Designing a minibinder against a STAS domain

How does a small helical protein hold on to a surface that is both oily and charged? The site on this STAS domain-containing protein from Euryarchaeota sets leucine, methionine and phenylalanine among serines, arginines, lysines and a glutamate. Covering nonpolar groups releases ordered water, but any polar group covered along with them loses its own water and needs a new partner. Every structure and binding effect described here comes from computation, with nothing measured in a laboratory.

The target sequence is: MSGHFEITEKKAGTVDIITVKGRLDAGSSETAQERINRVLDAGGRNLLVNLCDLDYISSSGLRVLLATLKRLKADGGTFRIACAQPQILEVFTMAGFHRIFSLSPDEATALAGFPAGP

The starting binder, 66 residues long, is: MARSEAERREVRAELREIFSRKPRDPEEQALQRLKALAAFEERGGLDTPEGRAEFQRMYAEALRLQ

Here is the predicted structure of the unmutated complex.
């Protein structure tokens, strides 16, 4: 029941990794945005969103990702998305996200794409 | 899951409105596409292949009028 949406956080060096599981939709998007904003408010500038276990994303969820991208670009940070399942990639393509986001097949590949420390 | 003819007409009208202005850059285009997805999504179907195919057809139609 409550397993429809889970969001967790971890660090790998200078990268904050947010993992989103289940459904990122109108019911969960506010929570996801608040959690992401908390990381960025604390000074996070290298953000990786792991979508390995994301089953569904709505327009609300896509808006969270777009808002996050715009904020990190304004702050000089780096935002990468990893491990989106085929059905999620289909939605990303419909929204044109493949043209504006860095999409990697897995977390390790995405991590390698972040700039080295200061 | 299946859309009525009235629902399809409403979505088409909203998509024509959303695409009435050309986007200036890829981010504005993505926002425009998000609005289109939201309009279609209110009526369901984006979580199935059939619904996504229907969206793509209506989306392509609306873009040709831009």
């Amino acid at each position: 029941m409550s397993g429809h949406f889970e969001i967790t956080e971890k660090k790998a060096g200078t990268v904050d990794i947010i993992t989103v599981k289940g459904r990122l939709d109108a019911g969960s998007s506010e929570t996801a945005q608040e959690r992401i904003n908390r990381v960025l408010d604390a000074g996070g500038r290298n953000l990786l969103v792991n979508l390995c276990d994301l089953d569904y994303i709505s327009s609300s969820g896509l808006r969270v990702l777009l808002a996050t991208l715009k904020r990190l670009k304004a702050d000089g940070g780096t935002f990468r998305i990893a491990c989106a399942q085929p059905q999620i990639l289909e939605v990303f393509t419909m929204a044109g996200f493949h043209r504006i986001f860095s999409l990697s097949p897995d977390e390790a590949t995405a991590l390698a794409g972040f700039p080295a420390g200061p | 899951m299946a859309r009525s003819e009235a629902e399809r007409r409403e979505v088409r009208a909203e998509l024509r409105e959303i695409f009435s202005r050309k986007p200036r850059d890829p981010e504005e285009q993505a926002l425009q596409r998000l609005k289109a997805l939201a309009a279609f999504e209110e009526r369901g179907g984006l979580d199935t292949p059939e619904g996504r195919a229907e969206f793509q057809r209506m989306y392509a139609e609306a873009l040709r009028l831009q």

The binder meets the target with its second and third helices and the loop between them. All mutations are in the binder, and each variant is built on and compared with the baseline, the best design so far.

What happens with A38E+Q56R, given that Ala38 in helix 2 only grazes the target's Ser59 and Gln56 in helix 3 rests on its Met94? The modelled interaction gets stronger, and this variant becomes the baseline. Glu38 sits against Ser59 and forms a salt bridge with target Arg63, while Arg56 keeps the Met94 contact and pairs with target Glu90. Matching charges probably helps, though the two contributions cannot be separated.

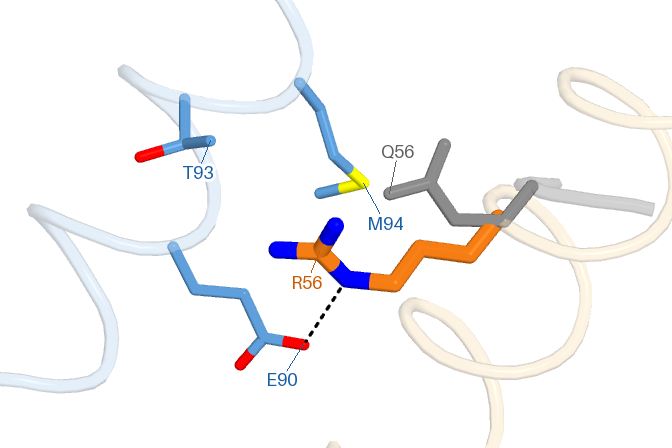
Q56R beside target Glu90, Thr93 and Met94, with the old side chain gray, the new one orange and target residues blue. These views use one predicted model apiece and draw its polar contacts as dashes; the discussion ignores those that don't recur across predictions.

Binder Glu41 hydrogen-bonds to both the side chain and backbone of target Ser59, and binder Phe55 leans on target Met94. How does E41Q+F55V fare? Predicted affinity is lower, and no reliable binding arrangement emerges. Glutamine may accept those hydrogen bonds less well, or valine may be too short to reach Met94.

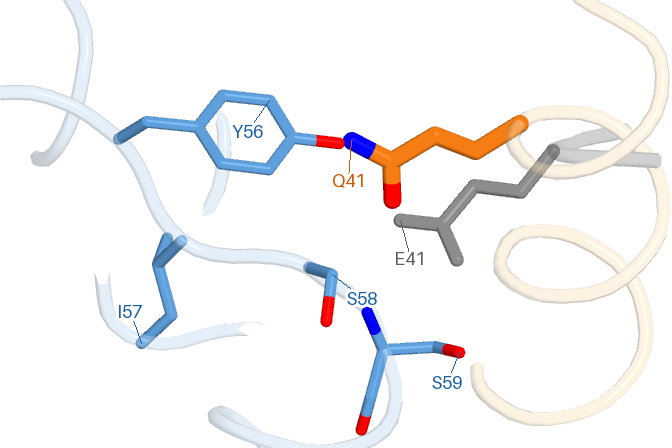
E41Q near target Tyr56, Ser58 and Ser59, with the variant laid onto the earlier design's pose.

What about R33I+E38Q, where Arg33 in helix 2 lies against the target's Ala95 and Gly96, and Glu38 pairs with its Arg63? The combination is computed to be unfavorable. Ile33 touches only Ala95, and Gln38 offers Arg63 a hydrogen bond in place of the salt bridge. Either loss could be responsible.

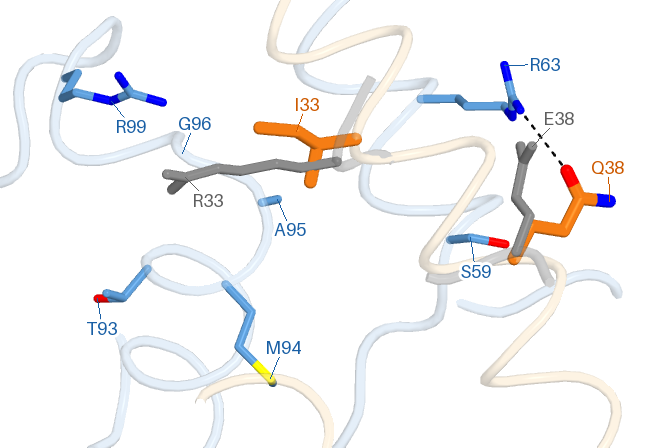
R33I and E38Q with target Ser59, Arg63, Ala95 and Gly96.

Suppose R33V+R56I replaces two binder arginines, one on the target's Ala95 and Gly96, the other on its Glu90 and Met94. What follows? The modelled interaction gets weaker. Val33 keeps Ala95 and Ile56 keeps Met94, but the Gly96 contact and this salt bridge to Glu90 disappear, suggesting that shorter nonpolar groups cannot do all that the arginines do.

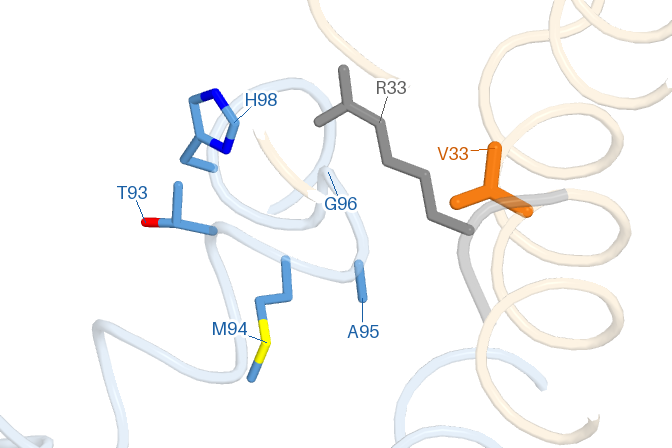
R33V beside target Met94, Ala95 and Gly96.

Binder Leu34, in helix 2, nestles among the target's Ser59, Leu62 and Arg63. What does L34D do? Predicted affinity is far lower, and the binder can no longer be placed with confidence. Although Arg63 is nearby, the likely problem is the cost of burying a carboxylate where a hydrocarbon fits.

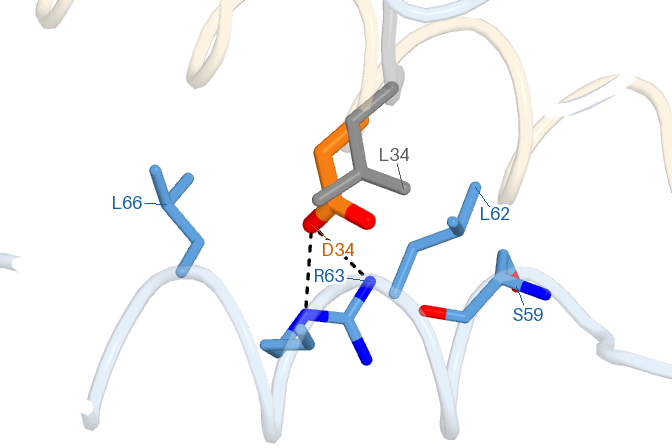
L34D among target Ser59, Leu62, Arg63 and Leu66.

Where does Q29I+A30L lead, when Gln29 hydrogen-bonds to the target's Arg99 and Ala30 touches its Phe97? Predicted affinity is about the same, so the baseline stands. Leu30 spreads over target Gly96, Phe97 and Ile100, while Ile29 finds no lasting partner. Added packing may offset the lost hydrogen bond.

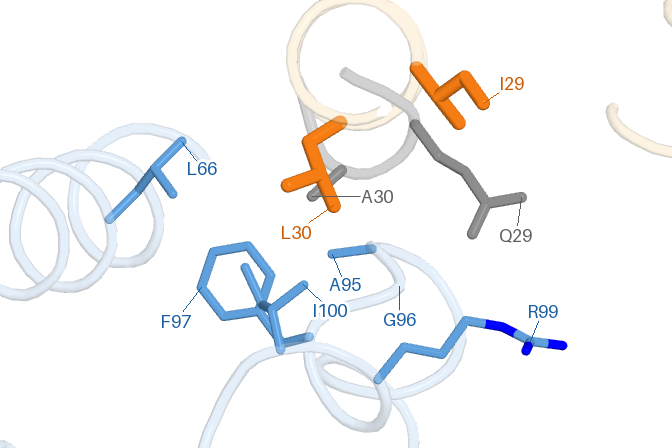
Q29I and A30L with target Gly96, Phe97, Arg99 and Ile100.

Binder Arg52, in helix 3, pairs with target Glu90 and lies on Met94, while binder Arg33 covers Ala95 and Gly96. What should we expect from R33F+R52S? The modelled interaction hardly changes, and neither mutation is kept. Phe33 reaches the target's Leu62, Val91, Met94 and Ala95, whereas Ser52 makes no steady contact. A gain and a loss may be cancelling.

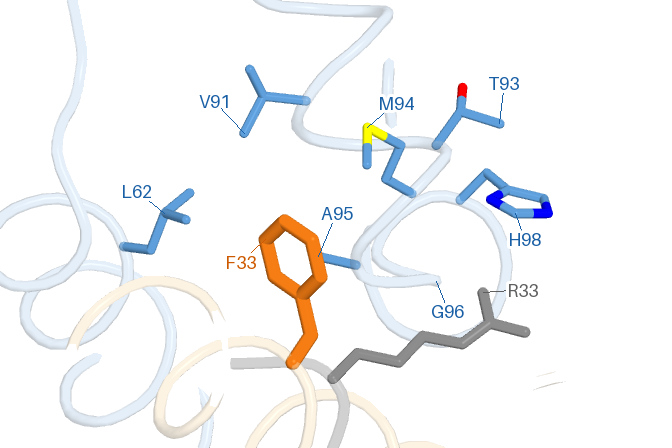
R33F with target Leu62, Val91, Met94 and Ala95.

How does the complex respond to E38L+E41H, which replaces the glutamate paired with target Arg63 and the one hydrogen-bonded to target Ser59? The pair is predicted to destabilize it severely. With no trustworthy pose to inspect, we can only infer that this polar patch prefers a carboxylate at one or both positions.

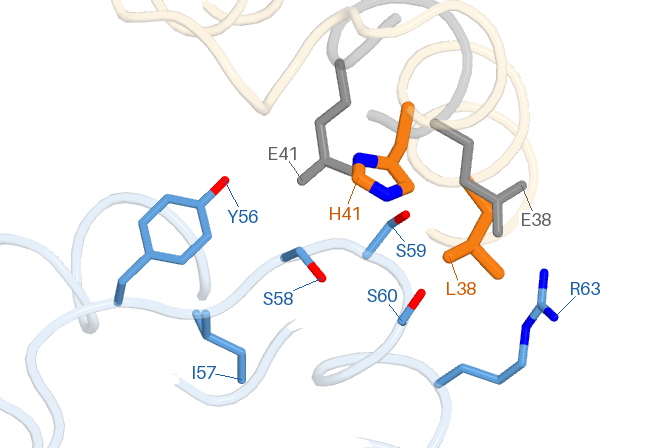
E38L and E41H near target Tyr56, Ser58, Ser59 and Arg63.

Now take L34I+Y59E. Binder Leu34 contacts the target's Ser59, Leu62 and Arg63, and binder Tyr59 in helix 3 just brushes its Met94. Which way does this go? Predicted affinity is much higher, and both mutations enter the baseline. Ile34 keeps those neighbors and adds target Leu66 and Phe97, while Glu59 has no persistent contact. The geometry points toward a better fit for isoleucine, but neither mutation is tested alone.

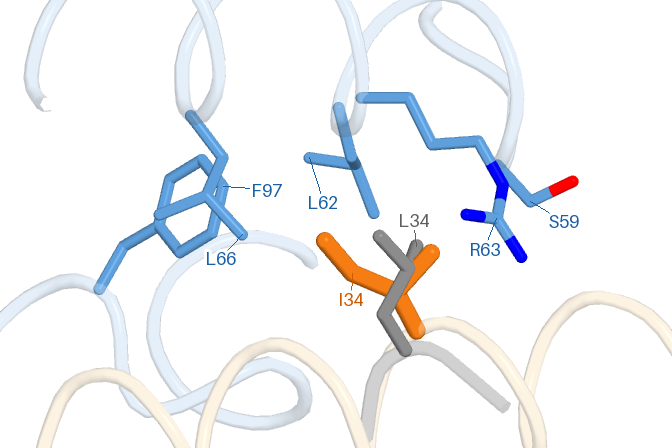
L34I among target Ser59, Leu62, Arg63, Leu66 and Phe97.

What does L37R do to a helix 2 position that rests on the target's Met94 and Ala95? It is computed to be roughly neutral and is not carried forward. Arg37 lies against target Ser59 instead, and binder Arg52 loses its salt bridge to Glu90. The contacts do not explain why this costs so little.

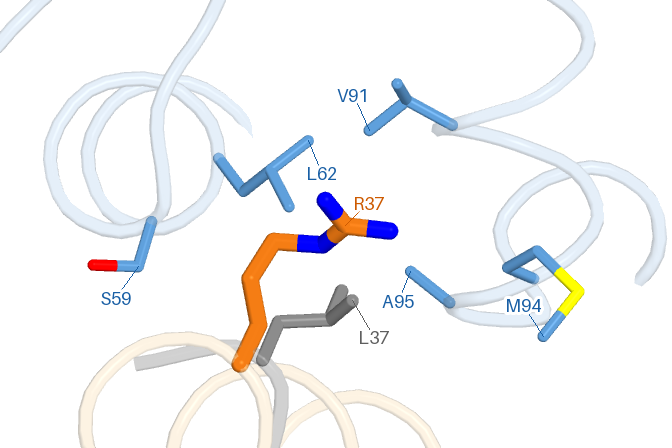
L37R with target Ser59, Met94 and Ala95.

In the binder's loop, Asp47 pairs with target Arg23 and touches target Tyr56, while binder Arg52 pairs with Glu90. What comes of D47N+R52K? The modelled interaction weakens. Asn47 hydrogen-bonds to Tyr56, and Lys52 still lies against target Glu90 and Met94, but neither forms a salt bridge. Losing one or both charge pairs is a plausible cause.

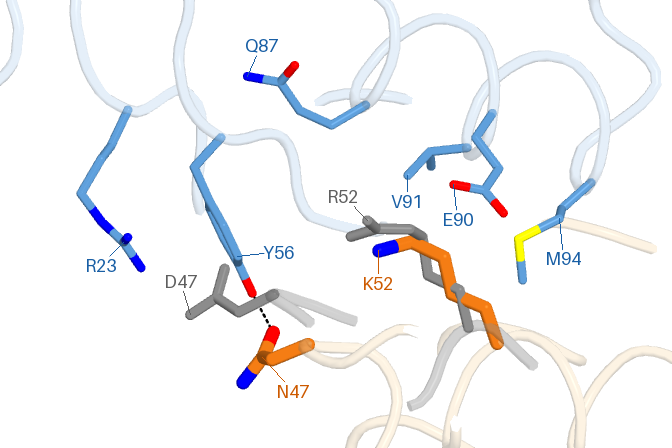
D47N and R52K with target Arg23, Tyr56, Glu90 and Met94.

And Q29W, which puts a large ring where glutamine hydrogen-bonds to target Arg99? Predicted affinity is lower. Trp29 lies across the target's Gly96, His98 and Arg99, but the hydrogen bond is gone, and contact with this fairly polar edge apparently does not repay it.

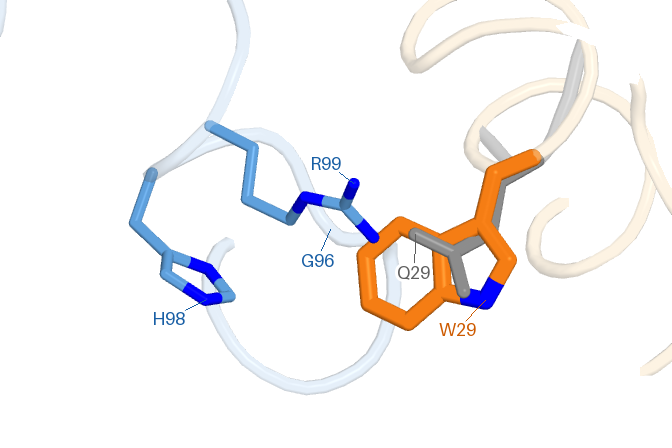
Q29W beside target Gly96, His98 and Arg99.

Binder Ile34 sits among target residues including Leu62, Leu66 and Phe97, and binder Arg56 pairs with Glu90. What is the effect of I34M+R56E? It is computed to be strongly unfavorable, leaving no dependable model of the complex. Glu56 may repel Glu90, and flexible methionine may fit less snugly than isoleucine, but their shares are unknown.

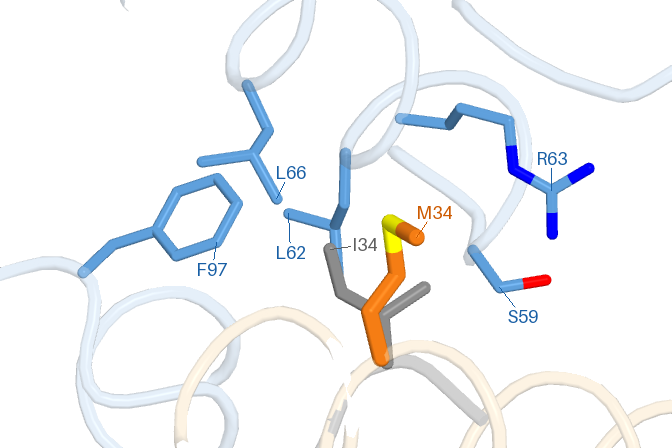
I34M among target Leu62, Arg63, Leu66 and Phe97.

What if L37Y+D47S changes both the leucine on the target's Met94 and Ala95 and the aspartate on its Arg23 and Tyr56? The modelled interaction gets much weaker. Tyr37 touches target Ser59, Leu62, Val91 and Met94, while Ser47 loses hold of the target. The ring may crowd the interface, or the loop's salt bridge may be missed, as it may be with Asn47.

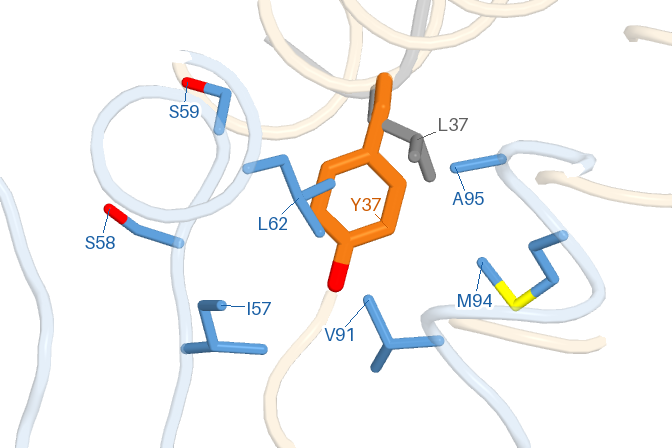
L37Y with target Ser59, Leu62, Val91 and Met94.

Binder Glu59 has no regular partner on the target. Does E59L make a difference? It is predicted to stabilize the complex and joins the baseline. Leu59 settles on target Met94, although binder Leu37 gives up its contacts with Met94 and Ala95. A nonpolar neighbor probably suits the methionine better than a carboxylate does.

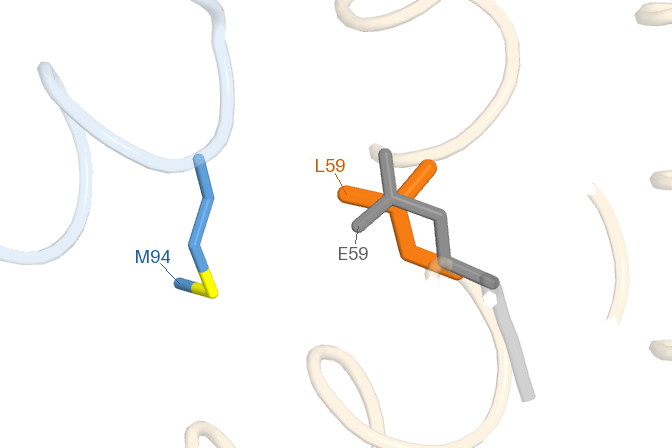
E59L beside target Met94.

In this baseline, binder Arg33 hydrogen-bonds to the backbone of target Met94 and touches Ala95. What does R33I do by itself? Predicted affinity is far lower. Ile33 retains Ala95 but cannot make the hydrogen bond. Taken with the valine and phenylalanine variants, this suggests that the position needs reach, which short, beta-branched side chains lack.

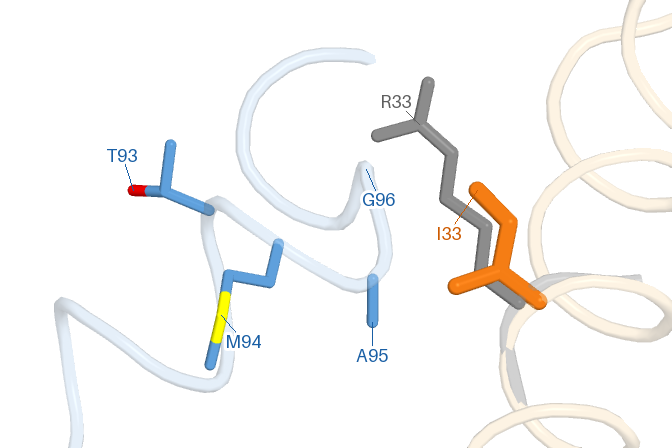
R33I with target Thr93, Met94, Ala95 and Gly96.

Near the start of helix 2, binder Pro26 touches target Arg99 and binder Gln29 hydrogen-bonds to it. How does P26D+Q29Y turn out? The pair is predicted to destabilize the complex. Asp26 meets target Ile100 without pairing with Arg99, and Tyr29 lies on Gly96 and Arg99 without the hydrogen bond. Binder Glu27 also loses its salt bridge to target Lys73, and Arg33 its backbone bond, so several polar losses may add up.

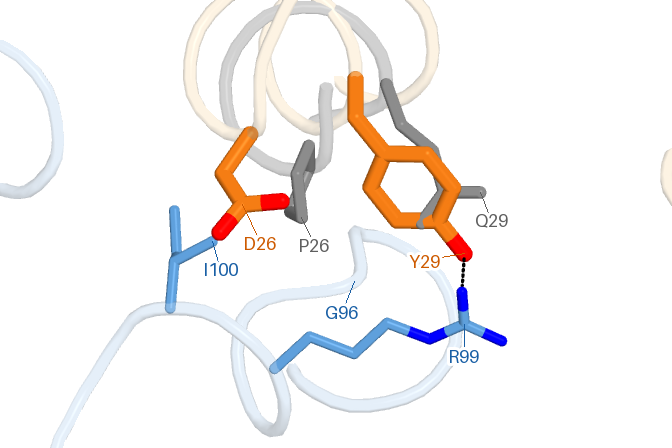
P26D and Q29Y with target Gly96, Arg99 and Ile100.

What of R52Y, where the arginine lies along the target's Gln87, Glu90 and Met94 and forms a salt bridge with Glu90? The mutation is computed to be highly unfavorable. Tyr52 contacts target Tyr56 and Val91 instead, and binder Asp47 loses its pairing with Arg23. Since the Ser52 and Arg37 variants give up the same Glu90 bridge at little net cost, the likelier cause is that the ring disturbs neighboring contacts.

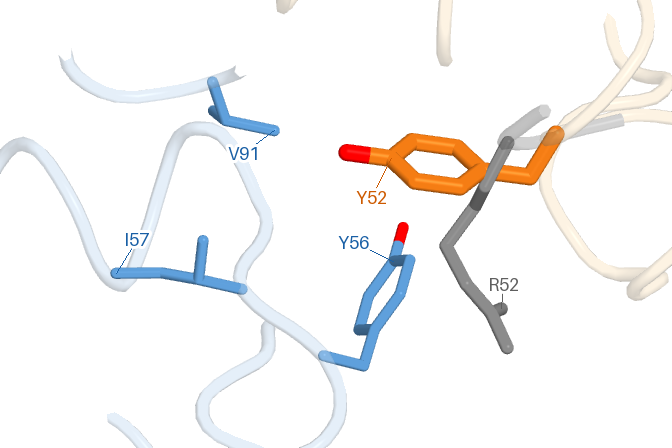
R52Y near target Tyr56, Ile57 and Val91, with the old binder laid onto the new pose.

The best design overall is the baseline reached with E59L. It differs from the start by L34I+A38E+Q56R+Y59L, its predicted affinity is much higher, and its interface is modelled with confidence.

Its sequence is: MARSEAERREVRAELREIFSRKPRDPEEQALQRIKALEAFEERGGLDTPEGRAEFRRMLAEALRLQ

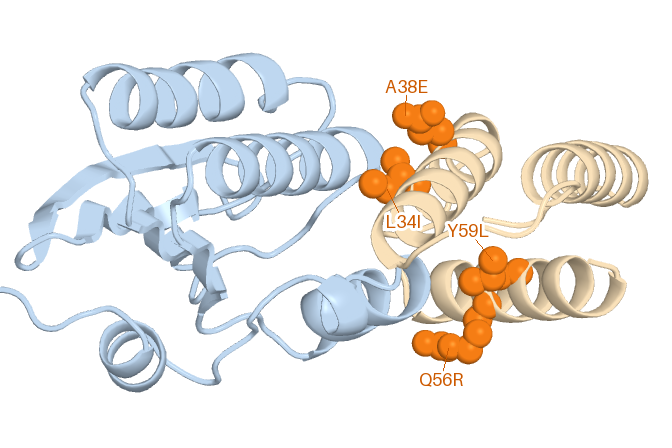
The whole final complex, with the target pale blue, the binder pale orange and side chains that differ from the start as orange spheres.

So what does this target want from a binder? The predictions favor a nonpolar center, with binder Ile34 against the target's Leu62, Leu66 and Phe97, and binder Phe55 and Leu59 on its Met94. Around that center they favor matched charges: binder Glu38 with target Arg63, Asp47 with target Arg23, and Arg52 and Arg56 with target Glu90. They also favor hydrogen bonds linking binder Glu41 to target Ser59, Gln29 to target Arg99, and Arg33 to the target's backbone. Several of these preferences rest on paired mutations, and the cleanest evidence is at binder positions 29, 33, 34, 52 and 59.

The predictions argue against aspartate at binder position 34, short branched side chains at 33, large aromatic rings at 29 and tyrosine at 52. Where a polar side chain already has a partner on this target, replacing it with bulk brings no predicted gain in any of these variants.